Interviewer: Which surface of the Streptococcus Veg protein does this nanobody cover?

Designer: A patch of beta strands and neighbouring loops, mixing hydrophobic side chains with glutamates. The structures and binding outcomes discussed here are model predictions, not measurements.

Interviewer: The target sequence, possibly a single domain, is: MSDAFSDVAKMKEIKEGIRTHEGHIVELTLENGRKREKNKQGRIIEVYQSLFIVEFEDPNNTYVESYTYSDILTEKILIHYLD

The starting nanobody, numbered sequentially rather than by an antibody scheme, is: QVQLVESGGGLVQAGGSLRLSCTASGYASSINRFAWYRQAPGKERELVAAISSEGRITYADSVKGRFTISRDNTKNTVSLQMDSLKPEDTAVYYCNAIIVDFPRPTVSSFWGQGTQVTVSS

Here is the predicted structure of the unmutated complex.
């Protein structure tokens, strides 16, 4: 039941979800064709009109990645808000 | 290439104060986020405080009420005022800056070399 109006509504919901969870821990799953990449946890540290930034922590390594809201809409990434 | 120059570390007695400063130099049209991280021996690096270009501030729970982060955008400088210091605050403190190049977009993260803070009892 997806159409252009439904996608506009979903995009608005996605942006509001990210905006209201700035500073919060999320779990991201990267979809890569038939293979899911590793689930990883990070903190939303910056939220912009066109993208948001997540910080991830590995032992002895802190790094950031940017994502677009379209990445969530098209399910290129799956997001769960953990706190 | 952005370079971060930190200052203000040192040795202080418990209950004392220190002010850390970090200035971004090189080509930097806009710093989207400054942050201070710290790492004690044998522990993972942890966020201490962060401040966005819009002035949104985050503190680790362990430092709330004792530390104050601020930035001066005209000088590309971030400061961390550390009051009521405890031995548990002993660590190397690192300055971090994030720059977003919106046209691409890309995100870049830059780190200082760290400054030692030692709090004796």
């Amino acid at each position: 039941m997806s159409d252009a109006f439904s996608d506009v509504a979903k995009m608005k919901e996605i942006k509001e979800g990210i905006r209201t969870h700035e500073g919060h821990i999320v779990e991201l799953t990267l979809e890569n064709g038939r293979k899911r990449e590793k689930n990883k946890q990070g903190r939303i540290i910056e939220v912009y009109q066109s993208l948001f930034i997540v910080e991830f922590e590995d032992p002895n390594n802190t790094y950031v990645e940017s994502y677009t809201y379209s990445d969530i809409l098209t399910e290129k990434i799956l997001i769960h808000y953990l706190d | 290439q952005v370079q971060l120059v930190e200052s203000g570390g040192g040795l202080v007695q418990a209950g004392g104060s220190l002010r850390l400063s970090c200035t971004a130099s090189g080509y930097a049209s806009s710093i989207n986020r400054f942050a201070w991280y710290r790492q004690a021996p044998g522990k993972e690096r942890e966020l201490v405080a962060a401040i966005s270009s819009e002035g949104r501030i985050t503190y680790a729970d362990s430092v709330k009420g004792r530390f104050t982060i601020s930035r001066d955008n005209t000088k590309n400088t971030v400061s961390l005022q550390m009051d009521s210091l405890k031995p548990e605050d002993t660590a190397v403190y690192y300055c971090n800056a994030i720059i977003v190049d919106f046209p691409r977009p890309t995100v870049s993260s830059f780190w200082g070399q760290g400054t030692q803070v030692t709090v004796s009892s």

What does isoleucine in place of Val100, in the binder's CDR3, do?

Designer: Predicted binding is weaker. Valine grazes the target's Tyr48, Leu51 and Ile53. Isoleucine rests against Tyr48 and Ile53, but binder Phe102 loses Tyr48, so the extra bulk may displace a useful neighbour. The starting design remains the reference, our best so far.

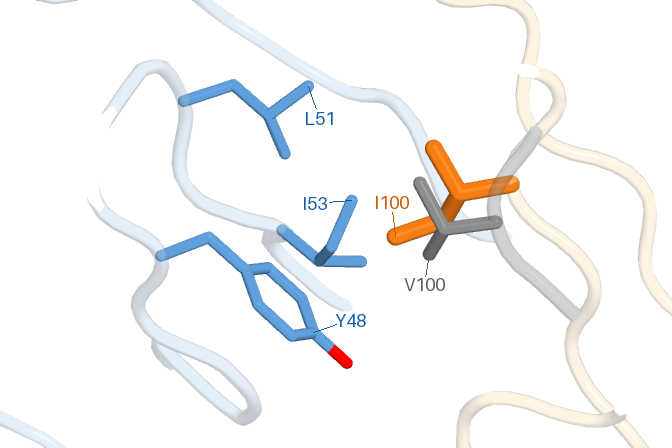
Isoleucine in place of Val100, with the old side chain gray, the new one orange, and target Tyr48, Leu51 and Ile53 blue. In every panel, a dashed line is a polar contact in that particular model; the text counts only contacts that most of the models share.

Interviewer: What about isoleucine in place of Phe102 with threonine in place of Val107, both in CDR3?

Designer: That ranks far worse. In the reference, Phe102 lies against target Tyr48 and Leu51, and Val107 against Ile53, Val64 and Glu65. The variant has no reliable docking position. Losing the ring or making position 107 polar could each undermine hydrophobic packing.

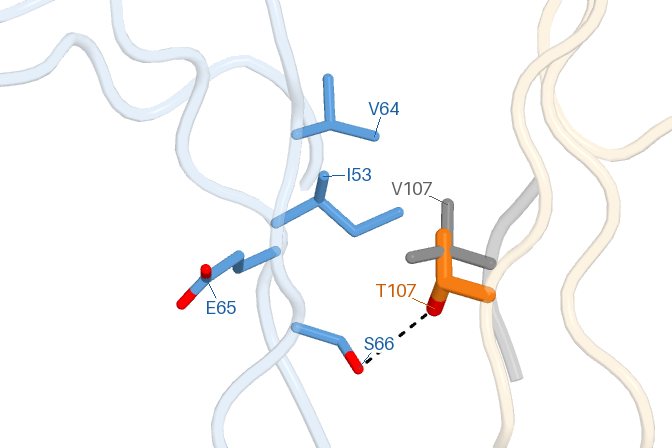
Threonine in place of Val107, with target Ile53, Val64, Glu65 and Ser66.

Interviewer: In CDR2, arginine in place of Ser52 and lysine in place of Arg56?

Designer: Predicted binding is essentially unchanged, so the reference stays. Arg56 forms salt bridges with target Glu22 and Glu46, and lysine keeps only Glu22. Where serine just brushes Glu46, Arg52 pairs with both glutamates and hydrogen-bonds to Ile45's backbone. The mutations may offset each other.

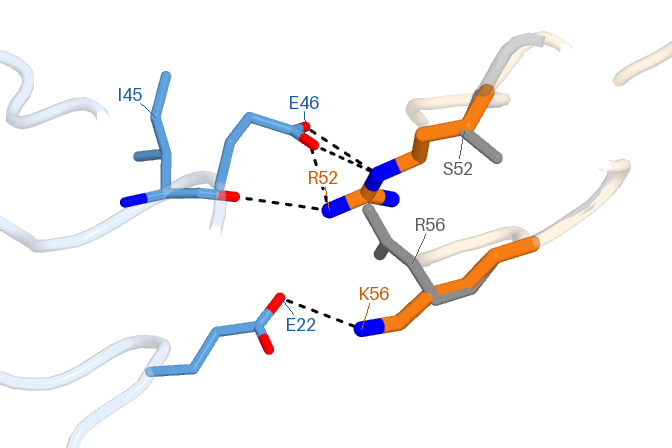
Arginine in place of Ser52 and lysine in place of Arg56, overlaid near target Glu22, Ile45 and Glu46.

Interviewer: And leucine in place of both Ser53 in CDR2 and Ile98 in CDR3?

Designer: A predicted gain, and this becomes the reference. Ile98 hardly reaches the target, whereas Leu98 settles against Ile45, Glu46, Ile53 and Val64, though binder Val107 loses Glu65. Binder position 53 makes no lasting contact either way. Better packing at 98 is plausible, but neither mutation is tested alone.

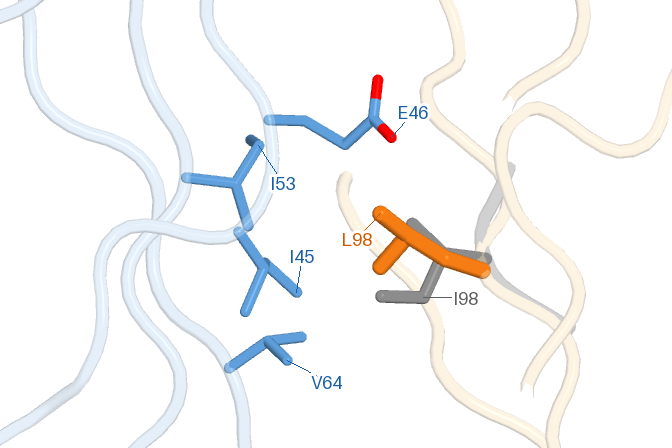
Leucine in place of Ile98, with target Ile45, Glu46, Ile53 and Val64.

Interviewer: How about tyrosine in place of Arg33 in CDR1, with aspartate in place of Ser109 in CDR3?

Designer: Predicted binding is much weaker. Arg33 normally lies against target Ile45 and Glu46, and Ser109 against Val64, but this variant cannot be placed with confidence. Removing a positive charge and adding a negative one probably suits this acidic surface poorly.

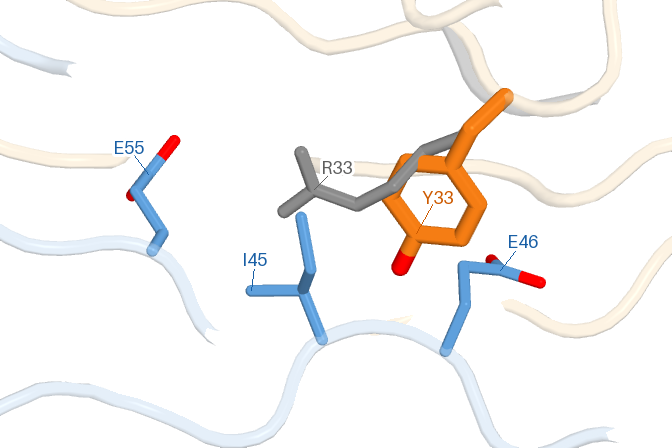
Tyrosine in place of Arg33, overlaid on the reference pose near target Ile45, Glu46 and Glu55.

Interviewer: What happens with asparagine in place of Leu98?

Designer: It ranks better and is carried forward. Leucine's broad packing gives way to a hydrogen bond with target Glu46, a natural partner for an amide. Binder Val100 now engages Leu51, Val107 gains Glu65 and Ser66, and binder Glu54 no longer sits close to the like-charged Glu46. The whole loop seems to seat better.

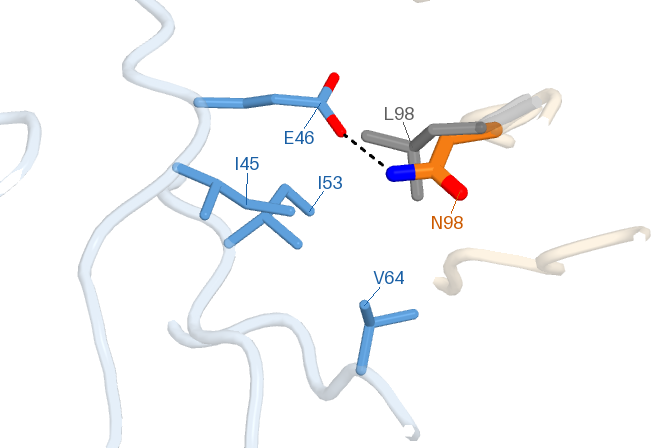
Asparagine in place of Leu98, with target Ile45, Glu46, Ile53 and Val64.

Interviewer: Tryptophan in place of Arg56, with glutamate in place of Thr106 in CDR3?

Designer: The predicted loss is large. The reference's Arg56 pairs with target Glu22, while Thr106 only skims Ser66. No dependable pose emerges for the variant. Tryptophan cannot form that salt bridge, and the added glutamate may be repelled by the target's acids.

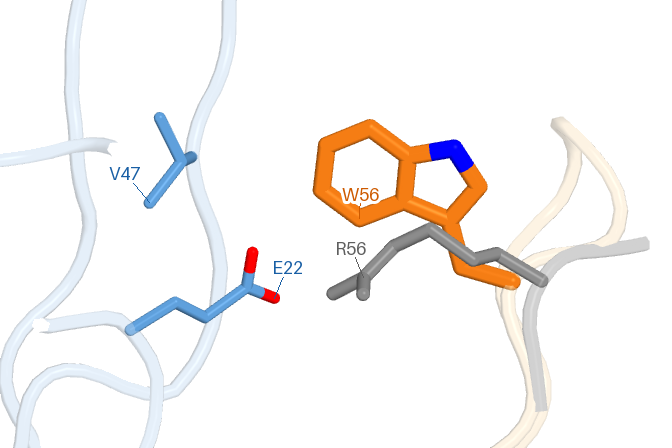
Tryptophan in place of Arg56, overlaid on the reference pose near target Glu22 and Val47.

Interviewer: And histidine in place of Pro105, in CDR3?

Designer: Predicted binding is stronger, making this the reference. Histidine keeps proline's contact with target Leu51, reaches Thr68, and hydrogen-bonds to Ser66 through its backbone. Its longer, partly polar side chain may suit this boundary between hydrophobic and polar residues.

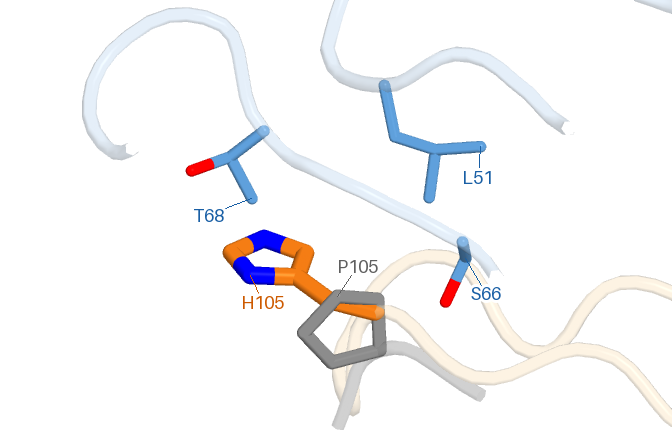
Histidine in place of Pro105, with target Leu51, Ser66 and Thr68.

Interviewer: What of glycine in place of Arg33 with phenylalanine in place of Asn98?

Designer: Together they rank much worse. Glycine gives up arginine's contacts with target Ile45 and Glu46. Phenylalanine covers those residues instead, and binder Val100 gains Ile53, but the hydrogen bond to Glu46 disappears. That glutamate plausibly suffers from losing its polar neighbours.

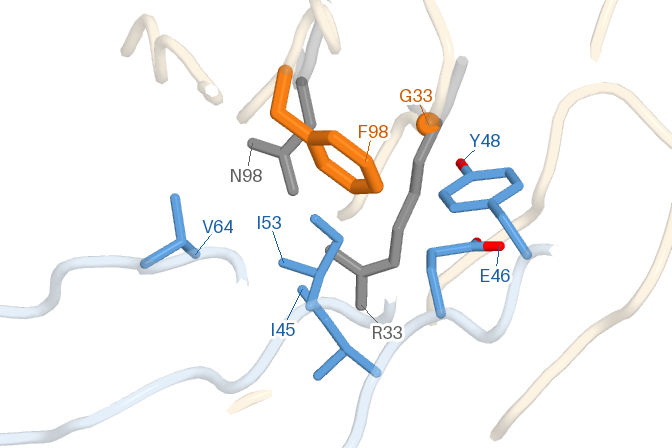
Glycine in place of Arg33 and phenylalanine in place of Asn98, near target Ile45 and Glu46.

Interviewer: Proline in place of both His105 and Val107?

Designer: Predicted binding falls sharply. Pro105 retains target Leu51 and the backbone bond to Ser66 but loses Thr68. Pro107 touches the same residues as valine, and binder Val100 gains Ile53. These small shifts hardly explain the drop, though the prolines may constrain the loop unfavourably.

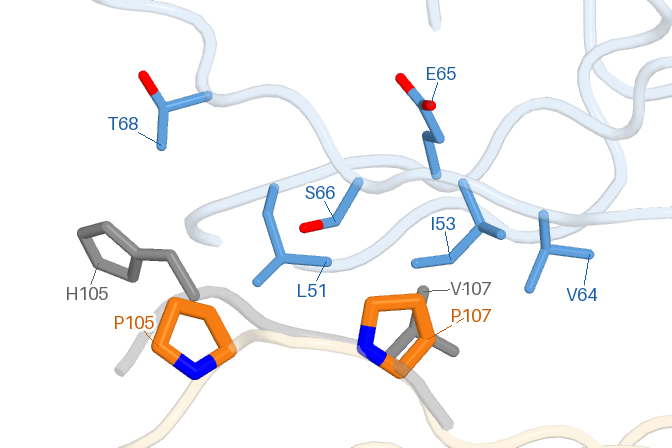
Proline in place of His105 and Val107, near target Leu51, Ile53, Ser66 and Thr68.

Interviewer: How does tyrosine in place of Val107 fare?

Designer: It brings a large predicted loss. Valine nestles against target Ile53, Val64, Glu65 and Ser66, whereas the tyrosine variant finds no convincing pose. The ring is probably too large for that spot on the strands.

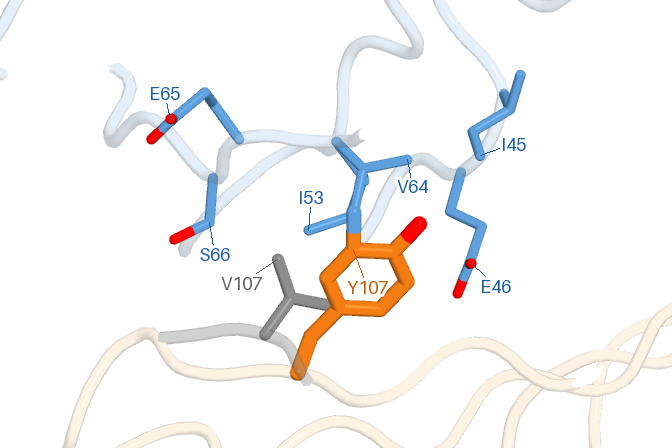
Tyrosine in place of Val107, near target Ile53, Val64, Glu65 and Ser66.

Interviewer: Arginine in place of Phe102, with threonine in place of Ser109?

Designer: This variant ranks far below the reference, and its placement is uncertain. Phe102 had covered target Tyr48 and Leu51, while Ser109 only brushes Val64. Putting a charge on that hydrophobic patch is the likelier problem, although threonine could contribute.

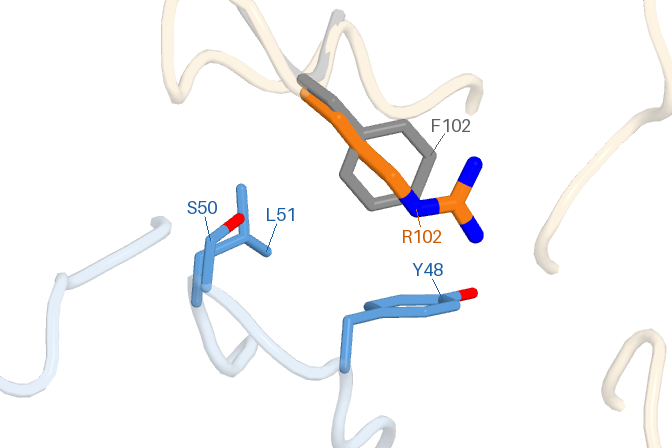
Arginine in place of Phe102, with target Tyr48, Ser50 and Leu51.

Interviewer: And tryptophan in place of Arg33, on its own?

Designer: Much weaker predicted binding. Tryptophan keeps target Ile45 and Glu46 and adds Ile53 and Val64, while binder Tyr37 gains Thr62. However, Asn98 loses its bond to Glu46, Val107 loses Ile53, and binder Glu44 approaches the like-charged target Glu57. The ring appears to win its contacts at its neighbours' expense.

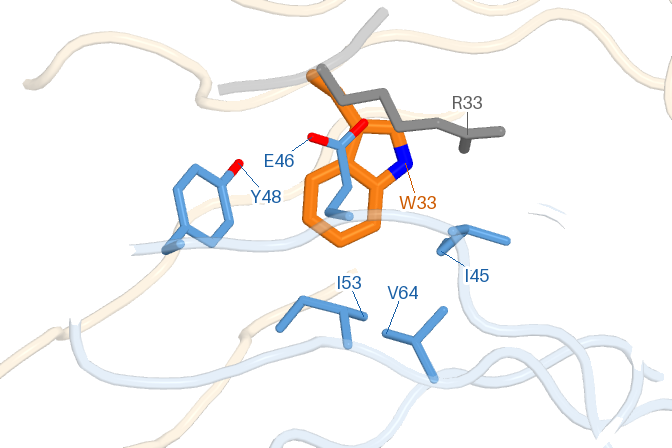
Tryptophan in place of Arg33, near target Ile45, Glu46, Ile53 and Val64.

Interviewer: What about leucine in place of Val100?

Designer: It ranks worse. Valine now touches target Tyr48 and Leu51, and leucine exchanges Leu51 for Ile53. Isoleucine also leaned toward Ile53 and lost ground, suggesting that the smaller side chain fits best.

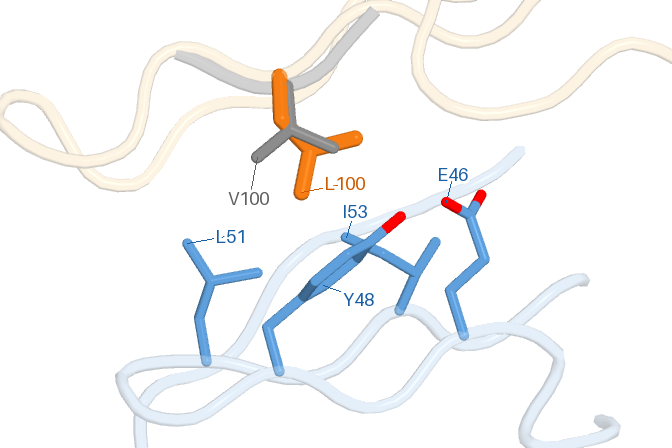
Leucine in place of Val100, near target Tyr48, Leu51 and Ile53.

Interviewer: Valine in place of Thr106, with leucine in place of Val107?

Designer: There is a steep predicted loss. Position 106 gives up its light touch on target Ser66. Leu107 keeps valine's partners, but binder Val100 loses Tyr48, and His105 loses its backbone bond to Ser66. Either mutation could be shifting the loop.

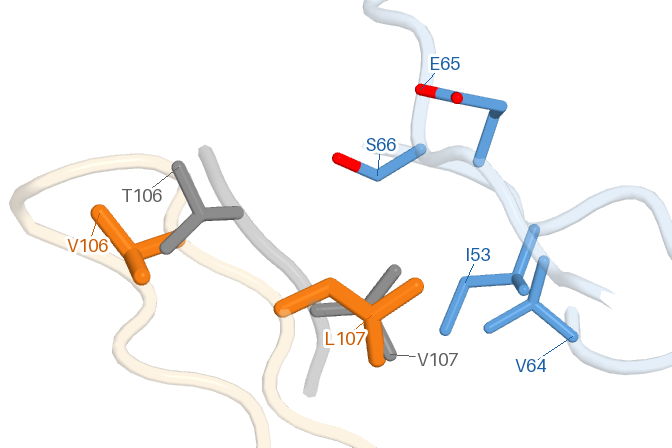
Valine in place of Thr106 and leucine in place of Val107, near target Ile53, Val64, Glu65 and Ser66.

Interviewer: And aspartate in place of Asn98?

Designer: Predicted binding weakens. Aspartate has nearly the same shape and still touches target Glu46, but it replaces the hydrogen bond with a close approach of negative charges, which likely repel.

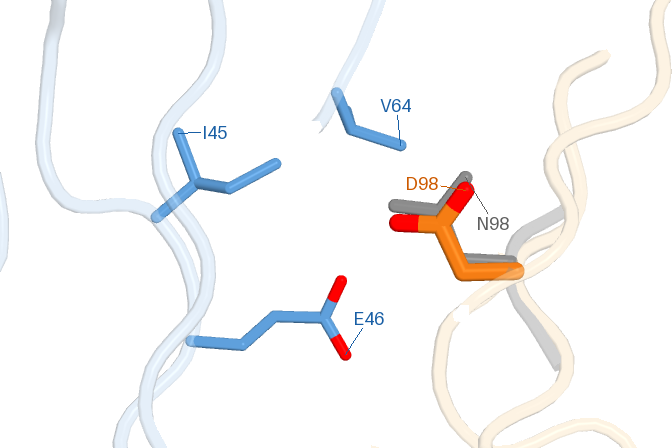
Aspartate in place of Asn98, with target Ile45, Glu46 and Val64.

Interviewer: Which design comes out best overall?

Designer: The one carrying Leu53, Asn98 and His105. It ranks far better than the start and has a confidently predicted interface. Its sequence is: QVQLVESGGGLVQAGGSLRLSCTASGYASSINRFAWYRQAPGKERELVAAISLEGRITYADSVKGRFTISRDNTKNTVSLQMDSLKPEDTAVYYCNANIVDFPRHTVSSFWGQGTQVTVSS

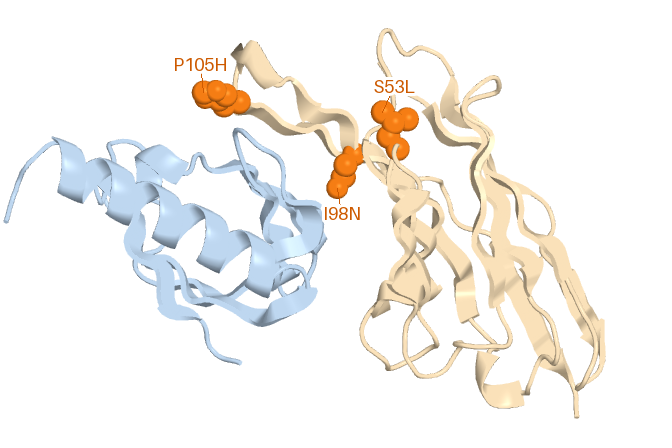
The final complex, with the target pale blue, the binder pale orange and the mutated side chains as orange spheres.

Interviewer: So what does this target want from a binder?

Designer: The predictions favor compact hydrophobic packing bordered by partners for its glutamates. In CDR3, that means valine at 100 and an aromatic ring at 102 over target Tyr48 and Leu51, valine at 107 over Ile53 and Val64, and histidine at 105 reaching Thr68. Target Glu46 suits a neutral hydrogen-bond donor at 98 and the long, flexible Arg33, while Glu22 pairs with a positive charge at 56. In the framework, Tyr37 hydrogen-bonds to target Glu55 and Trp111 rests on Thr62, though neither is varied.

The predictions argue against extra bulk at 100 or 107, tryptophan at 33, and negative charge beside Glu46. Added contacts count for little when they come at the cost of neighbouring ones.